# Shaping a minibinder against DNA primase

A tryptophan on a strand, flanked by an arginine and a histidine, is the landmark of this site on DNA primase, the enzyme that makes RNA primers for DNA replication. Our binder has 90 residues in four helices. All structures and outcomes here are computed, so any shift in binding is a prediction rather than a measurement.

Target, possibly a single domain: MYRGWLAIPYLRWHPRRGWNVVSMRFRCIEDHAHRGHGKYMTVPGDTPRLFNARALLEPIPSVGIAEGELDALMASVHGIPTVGVPGAQSWKSYFREPFLGYREVFIFADGDDAGQSFAETVGKTLPNSRIIPCPKGEDVCSLVTSQGPEALHERIQ

Starting binder: MSEEKIEELKEILDELEELFKKGDYDEEMKKILEEFIKILEERLKNGYNEYELEGIIDRLSLLAFALKEGSPPERFVINYFKMLESIFNQ

Predicted starting complex, target first:
């Protein structure tokens, strides 16, 4: 099962232990049709949680939300602190609260129907948000890889 | 399992109380924390959803880290308490 999977650790801070892994998500990285499994897998019984929530600690007036963990990391590395939400079903309406203090929240939408649906689900809860669509068939990672990080920055202008 | 999470919650709450005691926070912020702790204790006595408890721990953990390592804006702190309160009002 774990051969050909990327492990994505979710971290939580503890006063004595520091940052520690409290859950995992797994992404299939093999170049094949995902027969018998989805592209992602989670540990059964695990609760949904925000990825890279530390992005909310950056002292700037804007923050991003992306559907995938890798997209959140790519945007964050290139100067747009971004929180990851592993699918629309993981978004709880109360997750909106720490975002409401920002001047603007960017919701990066993958360039497909699922990405648009995710962005609409999150955007309904955030009056201070703007949906940033990726080109058809692309996401934040592929956009930055193909066109450079300036392409991402231009879209949030 | 639930007992381990409640112990973790208590450790984080103890840390938050220490950080508020050391920090230069006004009395309104201190009252918000005290009221939240009372509401949380009552909720735990009357039953809780394990997903809600896990979510509370996640959010308090991040707040505690922010207070320990930085000087988060007051609105950030207030919004985190609003998020925690809305968990109990769903």

Every change is made to the binder, and each trial is built on the running best and compared with it.

## Trial 1

Q: On helix 3, L62 rests against target A53 and L57, and A64 against target W13. What do L62R and A64E do?

A: The variant is far inferior by the score, and cannot be placed reliably on the target. Putting charges against these nonpolar side chains probably costs hydration without supplying partners.

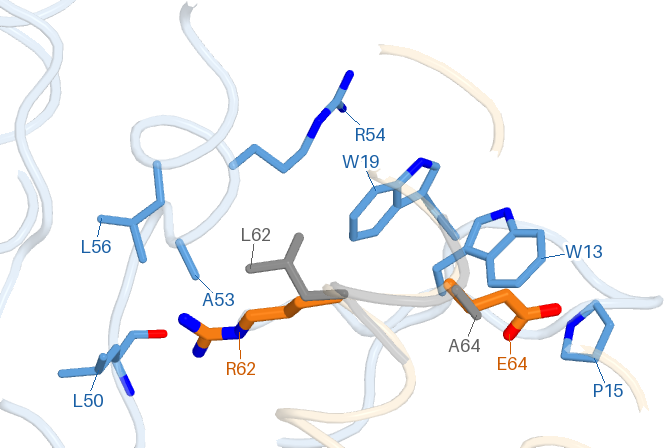
L62R and A64E, overlaid on the earlier design's pose near target W13, A53 and L56, with old side chains gray, new ones orange and target residues blue. Here and below, any dashes link polar atoms that lie close in one sampled model; some don't hold up in repeat predictions, and the text doesn't count them.

## Trial 2

Q: Also on helix 3, S61 touches target R12 and hydrogen-bonds to the backbone of W13, while F65 meets target W13, W19 and L57. How do S61L and F65Y fare?

A: They prove inferior by the score, leaving the pose uncertain. Leucine cannot make serine's side-chain hydrogen bond and may crowd the strand, though the two changes are not separated here.

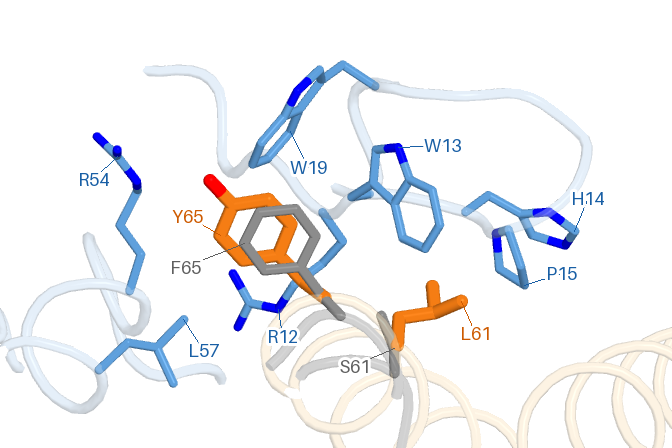
S61L and F65Y beside target R12, W13, W19 and L57.

## Trial 3

Q: E54 on helix 3 forms salt bridges with target R12 and R49, and nearby R59 leans on target Y94. What follows from E54M and R59Q?

A: The result is inferior by the score, with no dependable pose. Methionine cannot balance the arginines' charge, a plausible cause.

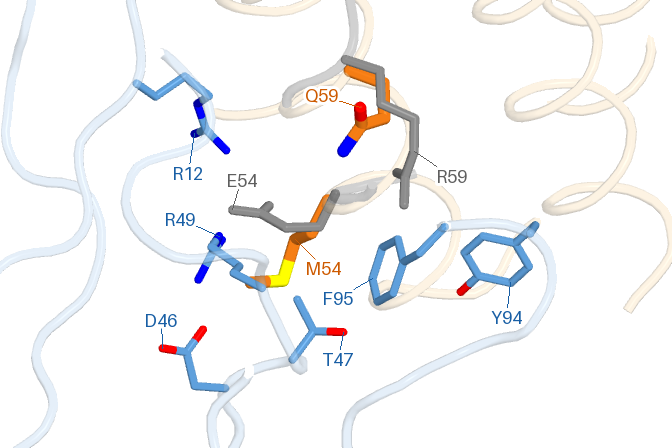
E54M and R59Q near target R12, R49 and Y94.

## Trial 4

Q: E11 on helix 1 hydrogen-bonds to target H14 and pairs with R16. I57 on helix 3 touches target R12. What about E11V and I57F?

A: By the score this pair is inferior, and its placement is unclear. Valine can make neither polar interaction, and phenylalanine may be too bulky.

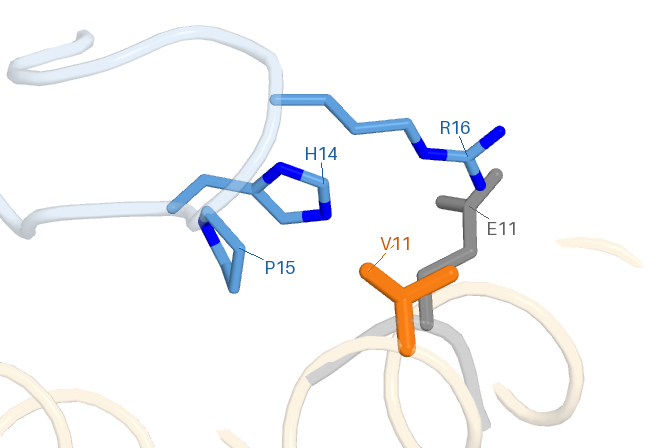
E11V beside target H14, P15 and R16.

## Trial 5

Q: Y51 on helix 3 lies against target T47, and F65 against target W13, W19 and L57. What happens with Y51D and F65Y?

A: The design is superior by the score and becomes the running best. D51 adds a hydrogen bond to T47, and its charge may suit this arginine-rich area. Y65 keeps phenylalanine's partners. Neither change earns sole credit, but tyrosine's tolerance here points toward S61L as the trouble in trial 2.

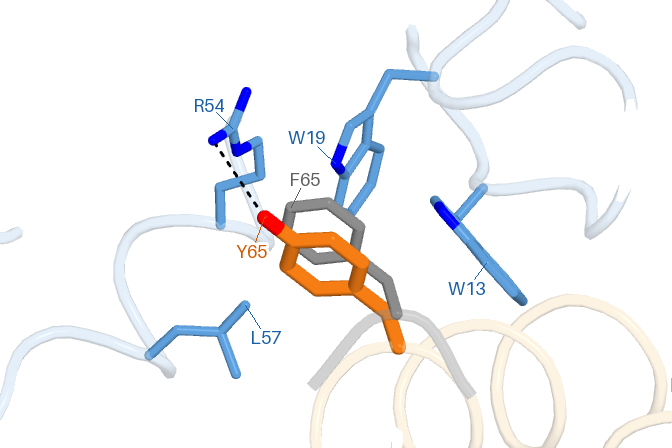
F65Y among target W13, W19, R54 and L57.

## Trial 6

Q: I12 on helix 1 only grazes target P15, and E50 on helix 3 has no lasting target contact. Do I12T and E50D matter?

A: They are far inferior by the score, and no trustworthy pose emerges. The contacts do not explain this; threonine might weaken the binder's own helix packing.

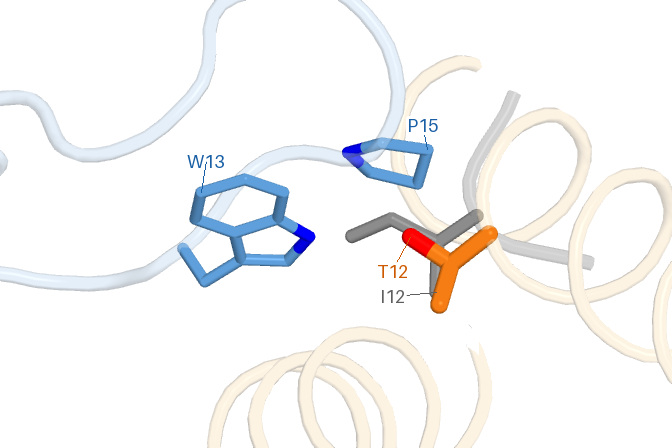
I12T near target W13 and P15.

## Trial 7

Q: E11 engages target H14 and R16, while Y65 sits against target W13, W19 and L57. Where do E11T and Y65F lead?

A: To a design far inferior by the score, with an unresolved pose. Phenylalanine served in the starting binder, so suspicion falls on again losing E11's charge and reach, although the missing hydroxyl may contribute.

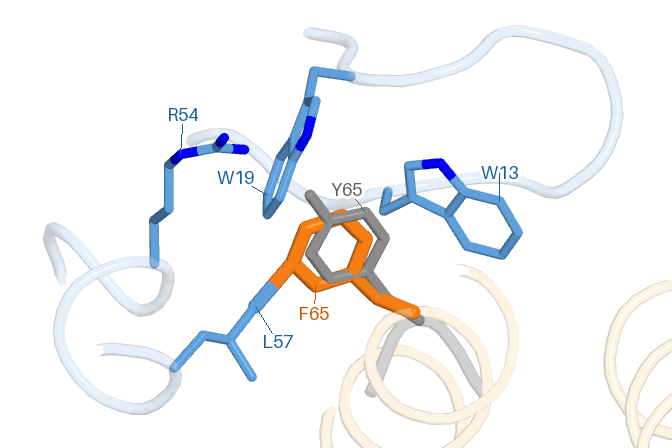
Y65F with target W13, W19, R54 and L57.

## Trial 8

Q: R59 now touches target Y94 and forms a salt bridge with E97. S61 still meets target R12 and the W13 backbone. What of R59H and S61D?

A: The pair comes out far inferior by the score and cannot be positioned with confidence. Aspartate may fit poorly so close to the strand's backbone; histidine's share is unknown.

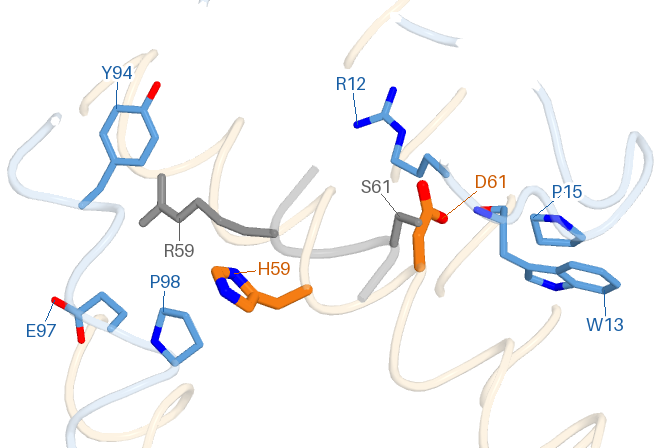
R59H and S61D near target R12, W13, Y94 and E97.

## Trial 9

Q: D58 on helix 3 pairs with target R12 and R49, and S61 sits a turn away against the target strand. How do D58E and S61P perform?

A: By the score they are far inferior, again without a credible pose. Proline likely disrupts helix 3, while glutamate keeps the charge but may overreach.

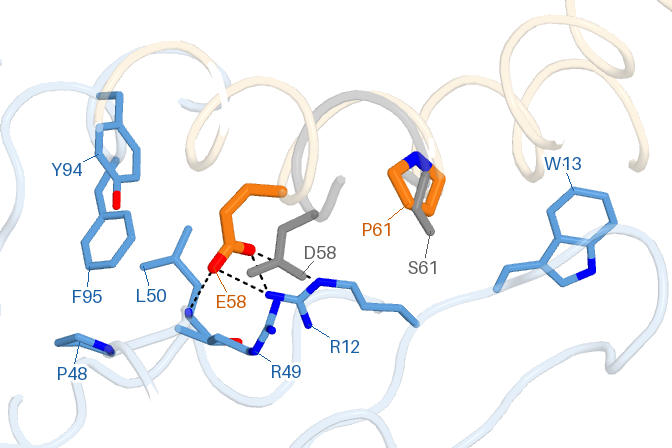
D58E and S61P near target R12, W13 and R49.

## Trial 10

Q: I37 on helix 2 has no steady partner on the target, and G55 on helix 3 just brushes target Y94. What do I37E and G55H bring?

A: This variant is superior by the score, and both changes carry forward. H55 lies against target Y94 and F95 and hydrogen-bonds to the Y94 backbone, probably filling space that glycine left empty. E37 stays off the interface. Elsewhere, binder E8 gains a salt bridge with target R17, and binder E52 meets Y94 as R59 leaves it.

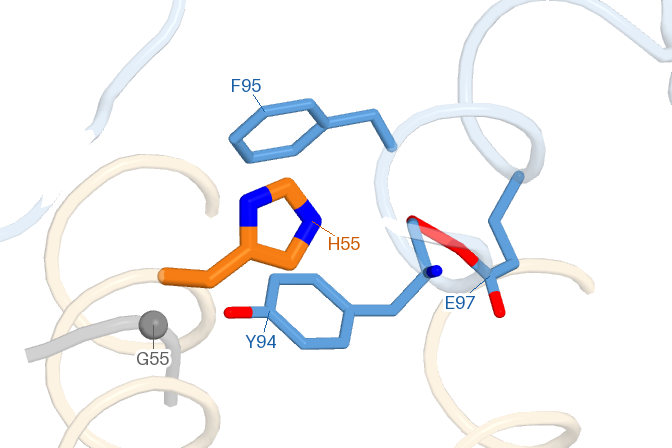
G55H beside target Y94, F95 and E97.

## Trial 11

Q: Neither S2, in the opening loop, nor L33, on helix 2, holds a target contact. What do S2T and L33T do?

A: The variant is about level by the score, so the running best stands. Neither threonine engages the target, and contacts gained and lost elsewhere seem to balance.

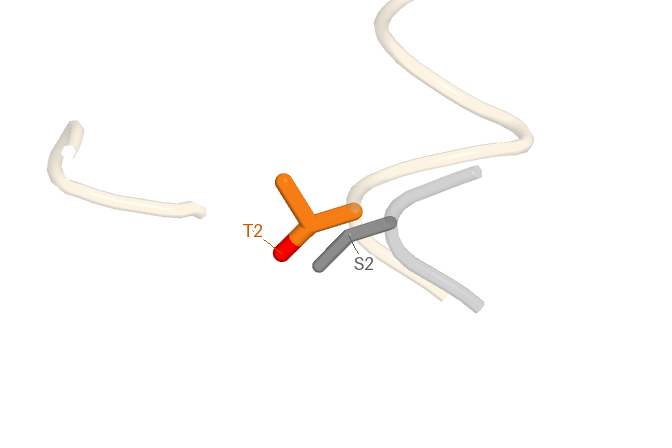
S2T, with no target residue close enough to draw.

## Trial 12

Q: E41 on helix 2 makes no regular target contact, while R59 now rests on target P98. How do E41D and R59L compare?

A: They are far superior by the score and join the running best. D41 remains off the interface, and L59 keeps the P98 contact. Binder H55 now reaches target L50, and binder Q90 touches target Y94 and hydrogen-bonds to E97. Leucine plausibly suits this nonpolar patch better than arginine, or the polar glutamine and histidine tried earlier, though it is never tested alone.

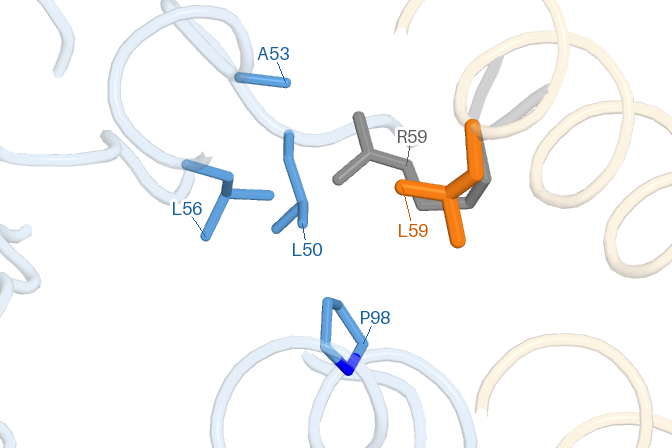
R59L among target L50, A53, L56 and P98.

## Trial 13

Q: E52 on helix 3 contacts target Y94, and S61 contacts target R12. What is the effect of E52Q and S61F?

A: The design is inferior by the score. Q52 adds a backbone hydrogen bond to Y94, and F61 spreads across target R12, H14 and P15. But binder E8 loses target H14 and R17, and binder E15 loses target W13. The ring may be displacing helix 1.

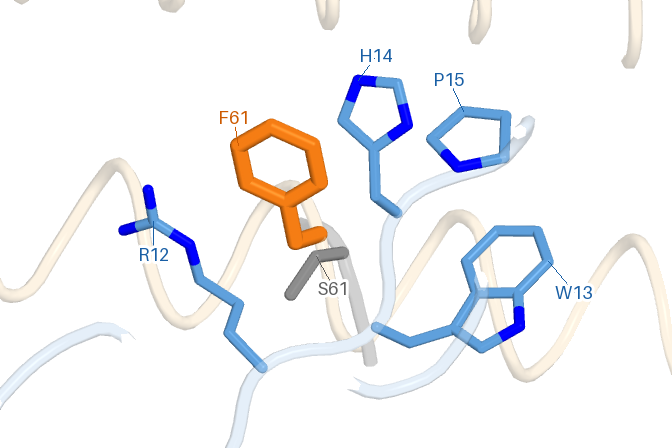
S61F against target R12, W13, H14 and P15.

## Trial 14

Q: S61 meets target R12, and S86 on helix 4 skims target E97. What happens when S61F is paired with S86K?

A: This combination ranks far inferior by the score. K86 finds no stable partner. F61 makes the same contacts as before, E8 again loses H14 and R17, and binder I12 leaves target P15. The repetition suggests that bulk here interferes with helix 1.

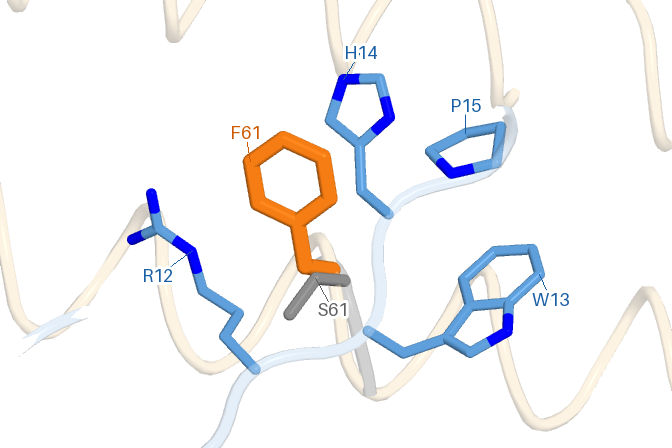
S61F beside target R12, H14 and P15.

## Trial 15

Q: H55 touches target L50, Y94 and F95. Y65 touches target W13, W19, R54 and L57, and now hydrogen-bonds to R54. What do H55V and Y65I yield?

A: The outcome is far inferior by the score. V55 loses L50, and I65 loses R54 and L57, although binder E69 gains a salt bridge with target R54. These smaller, branched side chains apparently cannot span what the rings covered.

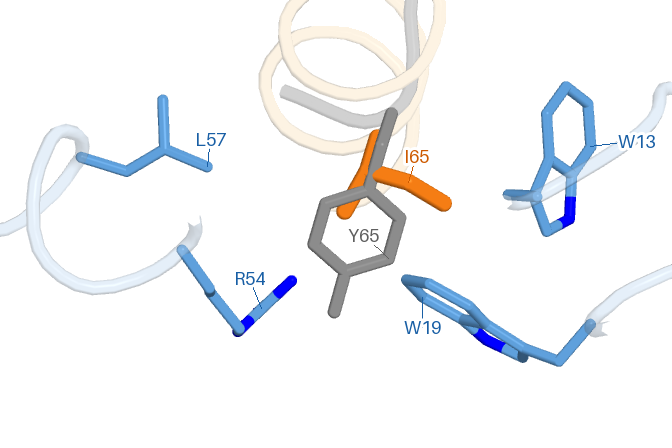
Y65I near target W13, W19, R54 and L57.

## What the target wants

The overall best comes from trial 12. It carries I37E, E41D, Y51D, G55H, R59L and F65Y, is far superior to the start by the score, and has a confidently predicted interface.

Final binder: MSEEKIEELKEILDELEELFKKGDYDEEMKKILEEFEKILDERLKNGYNEDELEHIIDLLSLLAYALKEGSPPERFVINYFKMLESIFNQ

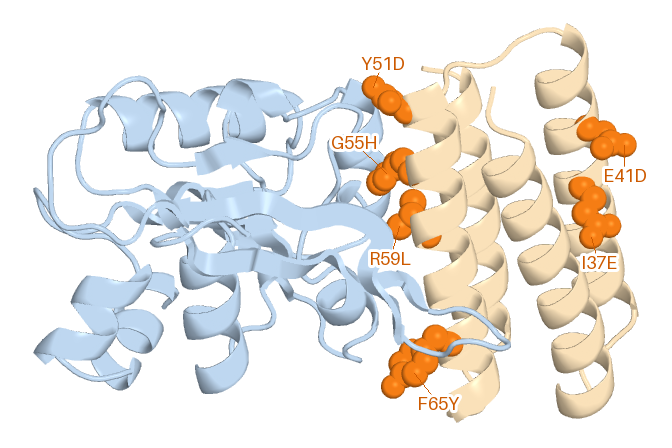
The final complex, with the target pale blue, the binder pale orange and side chains that differ from the start as orange spheres.

The predictions favor acidic side chains facing the target's basic strand and loops: binder E54 and D58 at target R12 and R49, E8 at R12 and R17, and E11 at H14 and R16. Binder D51 adds a hydrogen bond to target T47.

They also favor rings at binder positions 55 and 65, with histidine by target Y94 and F95 and tyrosine by target W13, W19 and R54. Between them, binder L59 and L62 cover target P98, A53, L56 and L57, while helix 4 lies along target E97 and P98.

Since changes come in pairs, advice on single positions is inference. The models suggest keeping S61 small and I12 nonpolar, and avoiding charge at 62 and 64, proline in helix 3, and the loss of the acids that meet the target's arginines.